The target is the phage tail assembly protein of Zooshikella ganghwensis.

Target sequence: MKQLFKLEYPITVNGETIEEISLRRPTVKDAKAVEQMGGGEIEFSINMLACLSGIDKRSLENLDMVDFEKLGDFFEKNFRPRQQ

Starting antibody Fv, numbered sequentially along each chain: VH: QVQLQESGPGLVKPSETLSLTCSVSGGFNGRRSWTWIRQPPGKGLEWVGYIDNDGITTYNPSLKSRITISVAPSKNHFSLELTSMTAADTAVYYCARSNIFILSFFSYWGQGTLVTVSS VL: DIVMTQSPVSLPVTPGEPASISCNSSQSLLDKNGLNYLDWYLQKPGQSPKLMIYLAMIRAFGVPDRFSGSGSGTDFTLKISRVEAEDVGVYYCMQGFQAPNTFGPGTRVDIK

Predicted complex (target, then binder):
Amino acid sequence: MKQLFKLEYPITVNGETIEEISLRRPTVKDAKAVEQMGGGEIEFSINMLACLSGIDKRSLENLDMVDFEKLGDFFEKNFRPRQQ
Amino acid sequence: QVQLQESGPGLVKPSETLSLTCSVSGGFNGRRSWTWIRQPPGKGLEWVGYIDNDGITTYNPSLKSRITISVAPSKNHFSLELTSMTAADTAVYYCARSNIFILSFFSYWGQGTLVTVSS
Amino acid sequence: DIVMTQSPVSLPVTPGEPASISCNSSQSLLDKNGLNYLDWYLQKPGQSPKLMIYLAMIRAFGVPDRFSGSGSGTDFTLKISRVEAEDVGVYYCMQGFQAPNTFGPGTRVDIK
Repeated sequence: MKQLFKLEYPITVNGETIEEISLRRPTVKDAKAVEQMGGGEIEFSINMLACLSGIDKRSLENLDMVDFEKLGDFFEKNFRPRQQ
Repeated sequence: QVQLQESGPGLVKPSETLSLTCSVSGGFNGRRSWTWIRQPPGKGLEWVGYIDNDGITTYNPSLKSRITISVAPSKNHFSLELTSMTAADTAVYYCARSNIFILSFFSYWGQGTLVTVSS
Repeated sequence: DIVMTQSPVSLPVTPGEPASISCNSSQSLLDKNGLNYLDWYLQKPGQSPKLMIYLAMIRAFGVPDRFSGSGSGTDFTLKISRVEAEDVGVYYCMQGFQAPNTFGPGTRVDIK
């Protein structure tokens, strides 16, 4: 099941402007792949986003920082166990 | 390279309030959750509570009436207050958080600060 | 609260030999999407805990491949295929399934 995230600042992917990103839920395979790539916190984040969205990393590097922060919050709220 | 550092008094008198701050340097310090964990000397680890990016707190029920966790507007430090300290609260206090976009909980830990409750 | 237990309490090992640590939870840590919210941490003497394994089986970046995690539901295992001197410390499992997150009592691995 994929969930839609609307961008405040659209980005260009393969010559097309996109206004939203579709994210699927992470699997164990996704987490393994991203861990093997390594990198700092931002590199890890871009690799996970690429994995879950199917959008290439170079296009995702053009995300506005406001949208990057909101995507992090979206991930936290939608893909982690809720802490109550 | 993300670094977390706890700061505050190492000695607190019984019945007084502990106030600790965790400062964050390096890495991305925007929208995320922050956790306090403690470890009495020679003993195991105890989750104290956390605060999410929206300011929503969740506290360990065993301590919750005594805990306040808050985050600075800049998001580069957050605090723990623990009221009515007793000898049972003597511990090393750690701050911790995850990476963004990871499903583990505590990818980053501070060095820890020992707080001793002594009359 | 979810109660976490570990065995053994202490595990003296000879370098180069395997080690195995068990962790048990009082409730299932398996979510509806098939993920087990079980982390393993190593605390070396005088240091903060370090994340080794998450989701029961995924090595964190930089953790040697001699470390492996397995298990599901309520029973989990951490294995070290060939123990090295740098592996000495206390190993904790932790459930991330619900608050309060709770840790096992720890297993001390030491060179005999």

Every structure and binding outcome here is predicted, and none has been measured.

## Round 1

Q: What's the verdict on heavy-chain T58L/F105H?

A: Unfavourable, with weaker predicted binding than the parent sequence, our best design so far. Heavy-chain L58 loses threonine's hydrogen bond to the backbone of target Q83. Heavy-chain H105 bonds to Q83 but gives up contact with target P81.

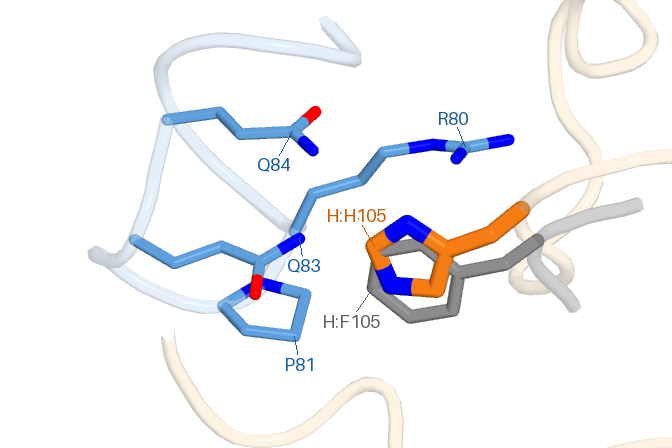
Heavy-chain F105H is shown with the old side chain gray, the new one orange, and target R80, P81, Q83 and Q84 blue. In every panel, a dashed line is a polar contact in that particular model; the description keeps to bonds found in a majority of the models.

## Round 2

Q: Should heavy-chain R97D/Y108Q go forward into affinity maturation?

A: No; it seems to undermine predicted binding severely, leaving no reliable pose. Heavy-chain R97 normally forms a salt bridge with target E41, which heavy-chain Y108 only grazes, so the charge reversal is the likelier cause.

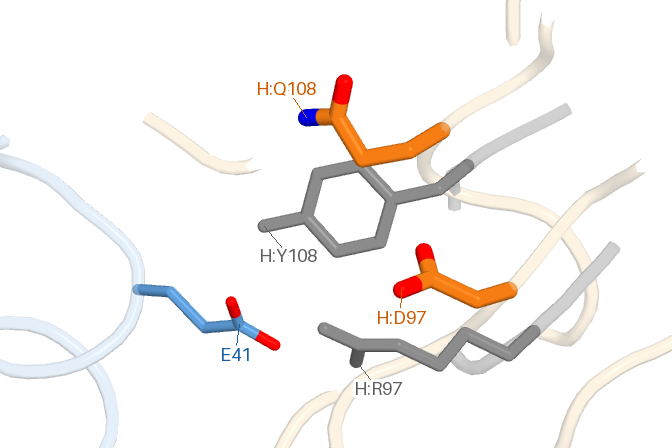
Heavy-chain R97D/Y108Q is shown beside target E41.

## Round 3

Q: Does heavy-chain N99D/light-chain Y54I make a better binder than the parent sequence?

A: No, it's predicted to be poorer. Heavy-chain D99 brings negative charge close to target E41, probably repelling it. Light-chain I54 still touches target E35 but loses tyrosine's hydrogen bond to it.

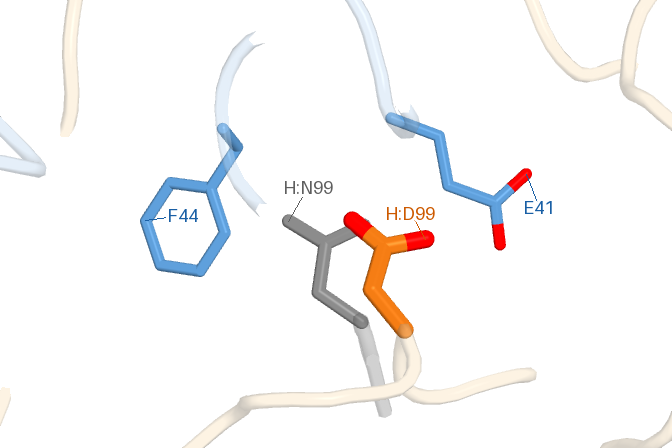
Heavy-chain N99D is shown with target E41 and F44.

## Round 4

Q: Does heavy-chain L103F hurt or help binding?

A: Neither, by prediction, so the parent sequence stays. Both side chains rest against target P26 and F75, suggesting that this hydrophobic patch accepts a ring without rewarding it.

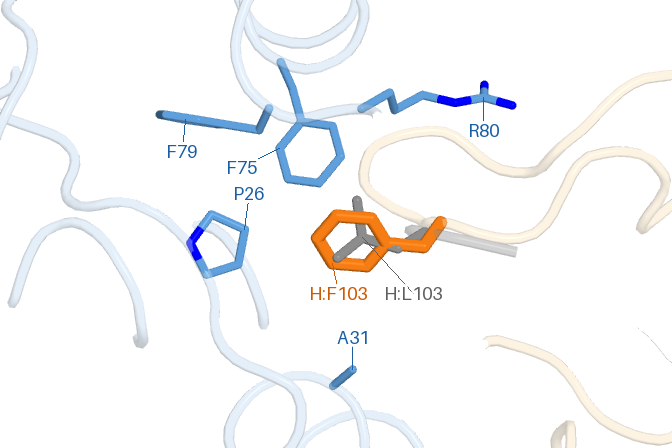
Heavy-chain L103F is shown with target P26, F75 and R80.

## Round 5

Q: What's the verdict on heavy-chain T58L/light-chain I58E?

A: Very unfavourable: predicted binding is far weaker, and the complex cannot be placed confidently. Light-chain I58 normally lies against target V28, A31 and K32. Since a pose survives heavy-chain T58L in round 1, suspicion falls on putting a charge against this partly hydrophobic surface.

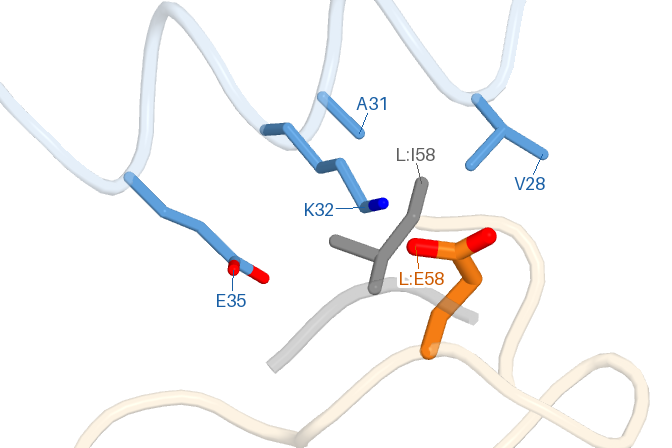
Light-chain I58E is shown with target V28, A31, K32 and E35.

## Round 6

Q: Should light-chain I58K/N101D go forward?

A: No; predicted binding falls sharply, with no trustworthy pose to inspect. Positive charge may suit light-chain position 58 no better than negative, but replacing light-chain N101, which hydrogen-bonds to target Q83, could also be responsible.

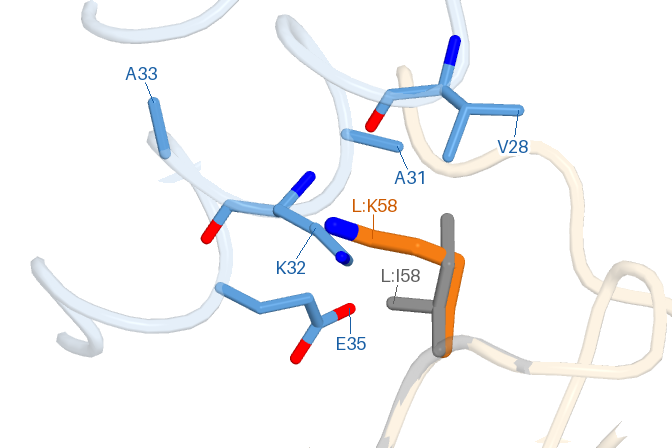
Light-chain I58K is laid onto the earlier design's pose, beside target V28, A31 and K32.

## Round 7

Q: Is the heavy-chain Y50T/light-chain Y37L version better than the parent sequence?

A: No, it's a poorer binder in the prediction. Light-chain L37 keeps contact with target P81, but the short heavy-chain T50 no longer reaches target Q83. Hydrogen bonds from heavy-chain T58 and S98 to target Q83 and R80 also disappear, suggesting a looser hold on the target's C-terminal tail.

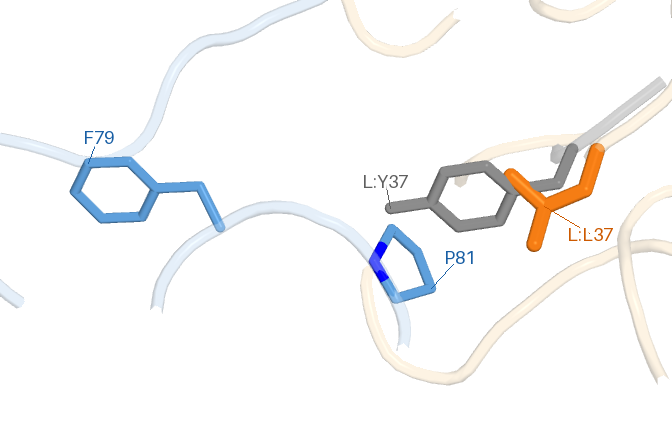
Light-chain Y37L is shown with target F79 and P81.

## Round 8

Q: Does heavy-chain F101L/light-chain L35V hurt or help?

A: It hurts predicted binding. Heavy-chain F101, in CDR-H3, nestles among target S45, M48, L49, F68, L71, G72 and F75. Leucine reaches only S45, L49 and F75. Underfilling this helical pocket probably outweighs the closer contact of light-chain V35 with target V28.

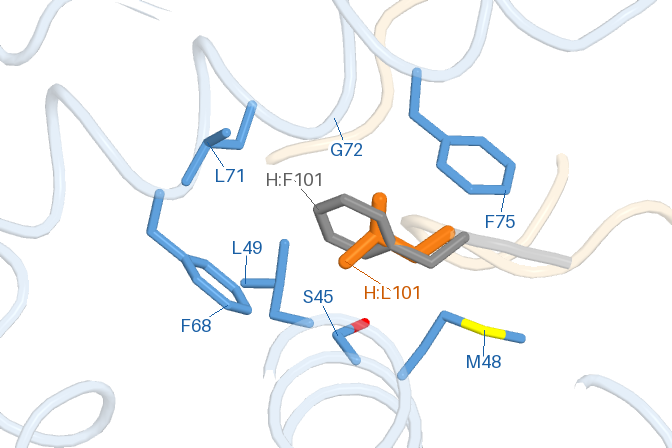
Heavy-chain F101L is shown with target M48, L49, F68 and F75.

## Round 9

Q: What's the verdict on heavy-chain N99R/light-chain M57E?

A: Favourable: predicted binding improves, and both changes enter the parent sequence. Where asparagine made only glancing contact, heavy-chain R99 forms a salt bridge with target E35 and leans on target F44. Light-chain E57 keeps methionine's contact with target V28 and adds a salt bridge to target K32. Complementary charges plausibly help, though neither change is tested alone.

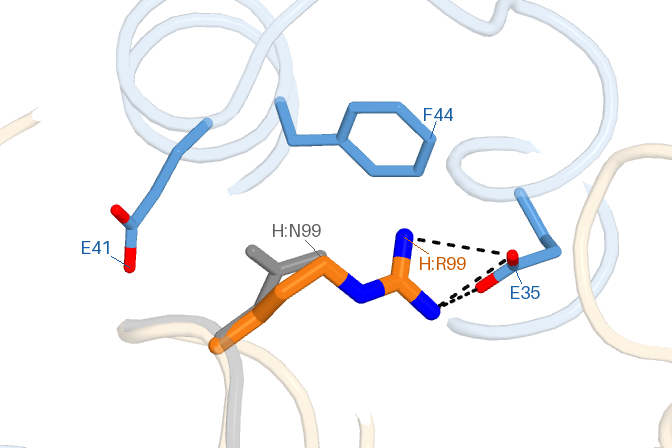
Heavy-chain N99R is shown with target E35, E41 and F44.

## Round 10

Q: Should heavy-chain F105V/light-chain Y37N go into affinity maturation?

A: No; modelled binding is much weaker. Heavy-chain F105 lies against target R80 and Q83, whereas valine merely brushes R80. Light-chain N37 loses tyrosine's contact with target P81. Removing both rings seems to leave the target's tail poorly supported.

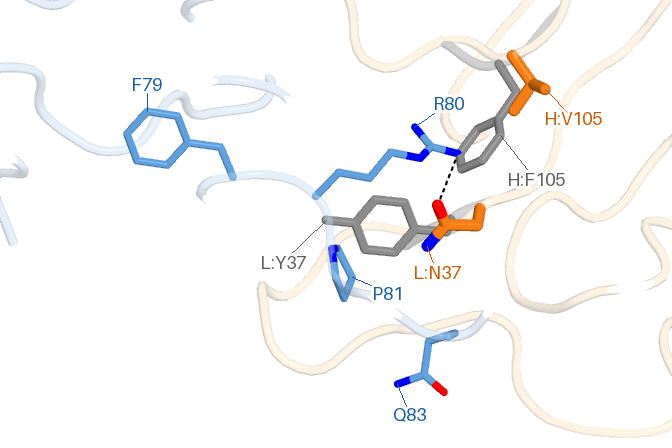
Heavy-chain F105V/light-chain Y37N is shown with target R80, P81 and Q83.

## Round 11

Q: Does light-chain Y54E/I58L improve on the parent sequence?

A: No, it's predicted to be a far poorer binder. Light-chain Y54, a framework residue, hydrogen-bonds to target E35; glutamate loses that contact, perhaps through repulsion. Light-chain L58 still meets target A31 and K32 but leaves V28.

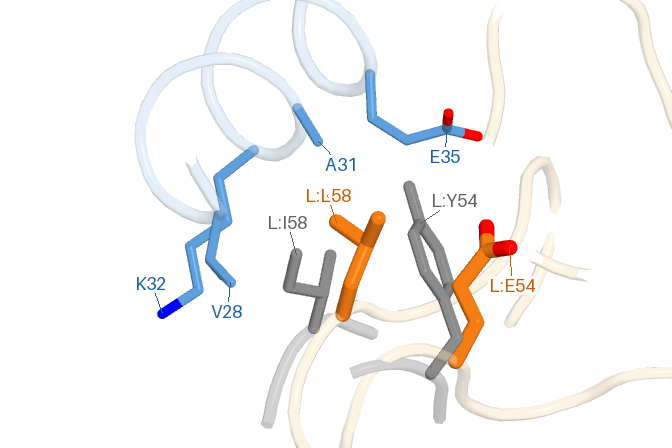
Light-chain Y54E/I58L is shown with target V28, A31, K32 and E35.

## Round 12

Q: Does heavy-chain F105Y hurt or help?

A: Neither; predicted binding is about the same, and phenylalanine stays. Tyrosine preserves the packing against target R80 and Q83 and adds a hydrogen bond to Q83. Losing the bond between heavy-chain S33 and target E76 may offset that gain.

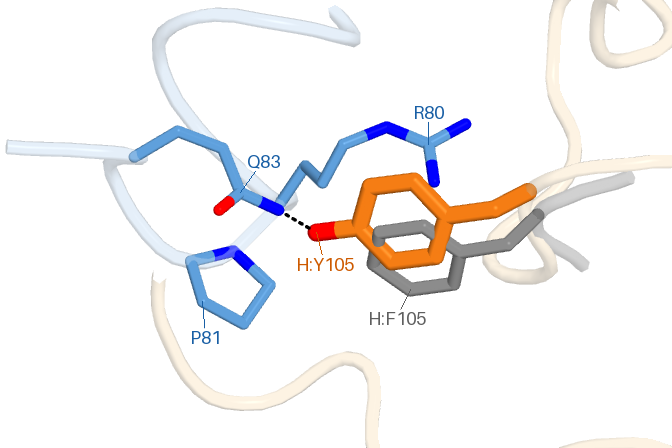
Heavy-chain F105Y is shown with target R80, P81 and Q83.

## Round 13

Q: What's the verdict on heavy-chain F101I/light-chain N101L?

A: Strongly unfavourable, with much weaker predicted binding. Like leucine before it, heavy-chain I101 misses target F68, L71 and G72. Light-chain L101 cannot replace asparagine's hydrogen bond to target Q83, so contacts suffer at both the pocket and the tail.

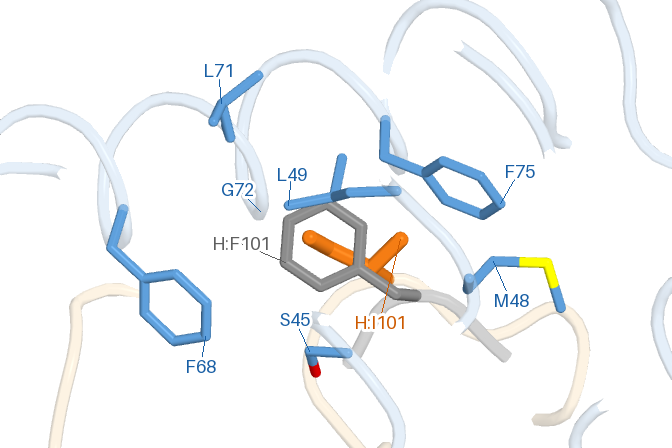
Heavy-chain F101I is shown with target F68, L71, G72 and F75.

## Round 14

Q: Should light-chain Y37L/F61W go forward?

A: Optional; predicted binding seems unaffected, and the pair is left out. Light-chain L37 still touches target P81, while light-chain W61 keeps its backbone bond to target E35 and also reaches Q36. Heavy-chain contacts with target E76 and Q83 are lost, possibly cancelling any benefit.

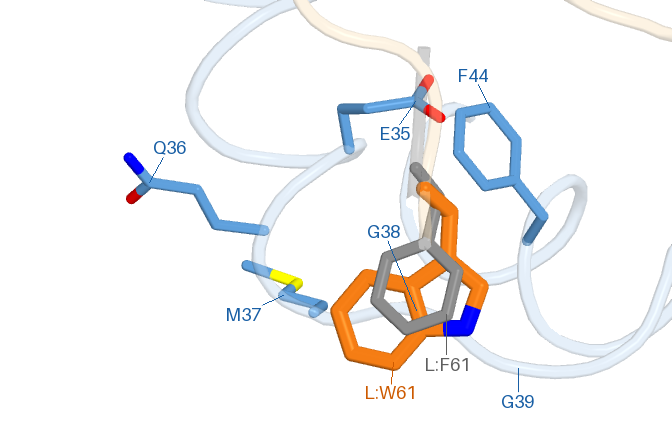
Light-chain F61W is shown with target E35, Q36 and G38.

## Round 15

Q: Is the light-chain I58V version better than the parent sequence?

A: Yes, it's the better binder by prediction, and the change is kept. Valine stays against target A31 and K32 but loses V28, and light-chain F61 loses its packing against target E35. These contacts do not explain the gain.

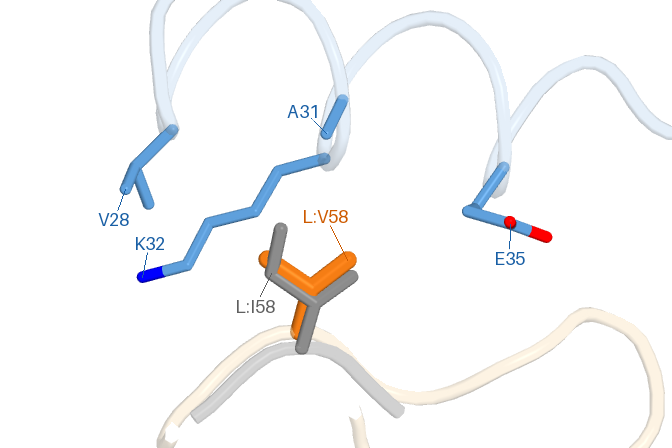
Light-chain I58V is shown with target V28, A31, K32 and E35.

## Round 16

Q: Does heavy-chain Y50E/light-chain L35E hurt or help?

A: It hurts computed binding. Light-chain E35 trades faint contact with target P26 and V28 for a salt bridge to target R25, and heavy-chain position 50 only skims target Q83 either way. The contacts give no clear cause, though drawing new charges out of water may be costly.

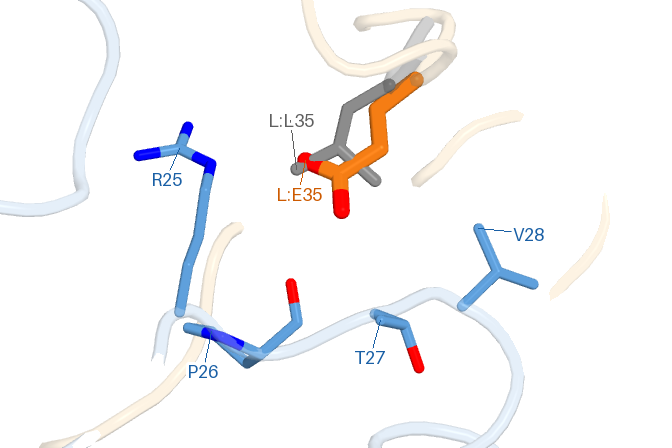
Light-chain L35E is shown with target R25, P26, T27 and V28.

## Round 17

Q: What's the verdict on heavy-chain I100R/light-chain V58E?

A: Very unfavourable, with far weaker predicted binding. Heavy-chain R100 gains salt bridges to target E69 and D73, but heavy-chain F28 loses contact with target F68 and E69. Light-chain E58 replaces valine against target A31 and K32, and charge there is again a suspect, though not an isolated one.

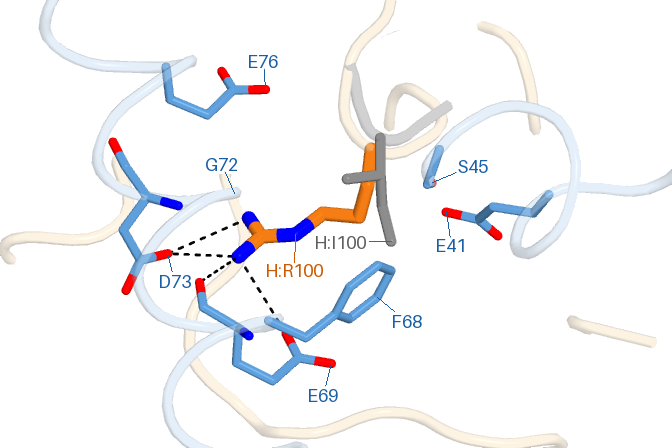
Heavy-chain I100R is shown with target E41, E69, G72 and D73.

## Round 18

Q: Should heavy-chain I100M/S104A go forward?

A: Yes; it seems to boost predicted binding, and both changes are kept. Heavy-chain M100 and A104 retain the backbone bonds to target E41 and R80, respectively, and the flexible methionine also reaches target F68. Heavy-chain F105 gains contact with target P81. The added packing may outweigh the loss of bonds from heavy-chain S98 to target R80 and from heavy-chain R99 to target E35.

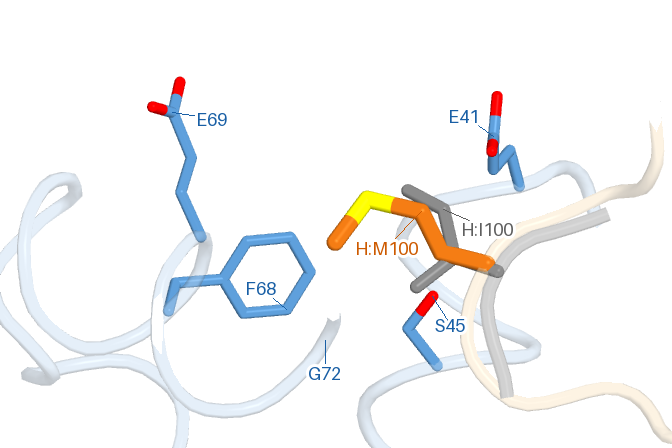
Heavy-chain I100M is shown with target E41, F68 and G72.

## What the target wants

The best design carries heavy-chain N99R/I100M/S104A and light-chain M57E/I58V. It is predicted to bind far better than the start, with a confidently modelled interface.

Final sequence: VH: QVQLQESGPGLVKPSETLSLTCSVSGGFNGRRSWTWIRQPPGKGLEWVGYIDNDGITTYNPSLKSRITISVAPSKNHFSLELTSMTAADTAVYYCARSRMFILAFFSYWGQGTLVTVSS VL: DIVMTQSPVSLPVTPGEPASISCNSSQSLLDKNGLNYLDWYLQKPGQSPKLMIYLAEVRAFGVPDRFSGSGSGTDFTLKISRVEAEDVGVYYCMQGFQAPNTFGPGTRVDIK

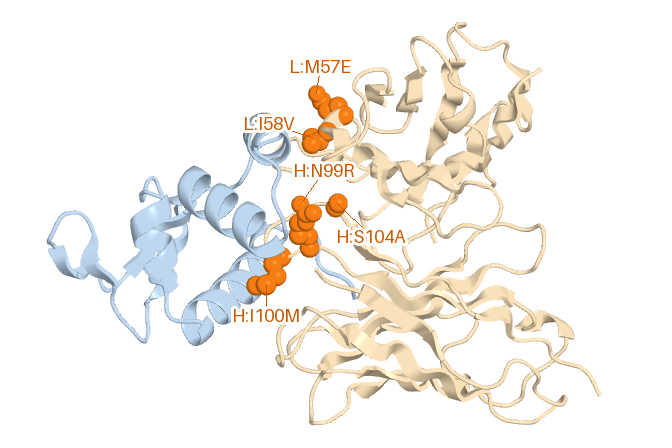
The whole final complex shows the target in pale blue, the binder in pale orange, and side chains that differ from the start as orange spheres.

At the centre, the predictions favour a hydrophobic CDR-H3 tip: phenylalanine at heavy-chain 101 to fill the helical pocket, leucine or phenylalanine at 103, and methionine at 100, tested together with alanine at 104.

Around it, they favour complementary charges, with heavy-chain R97 and R99 near target E41 and light-chain E57 against target K32. Light-chain Y54 supplies a hydrogen bond to target E35, and small, nonpolar valine does best at light-chain 58. Along the target's tail, they favour phenylalanine or tyrosine at heavy-chain 105, with heavy-chain T58 and light-chain N101 hydrogen-bonding to target Q83.

The predictions argue against shrinking heavy-chain F101, placing acids at heavy-chain 97 or 99 or light-chain 54, and putting either charge at light-chain 58, although all these warnings come from paired changes. A new salt bridge or hydrogen bond does not by itself ensure better predicted binding.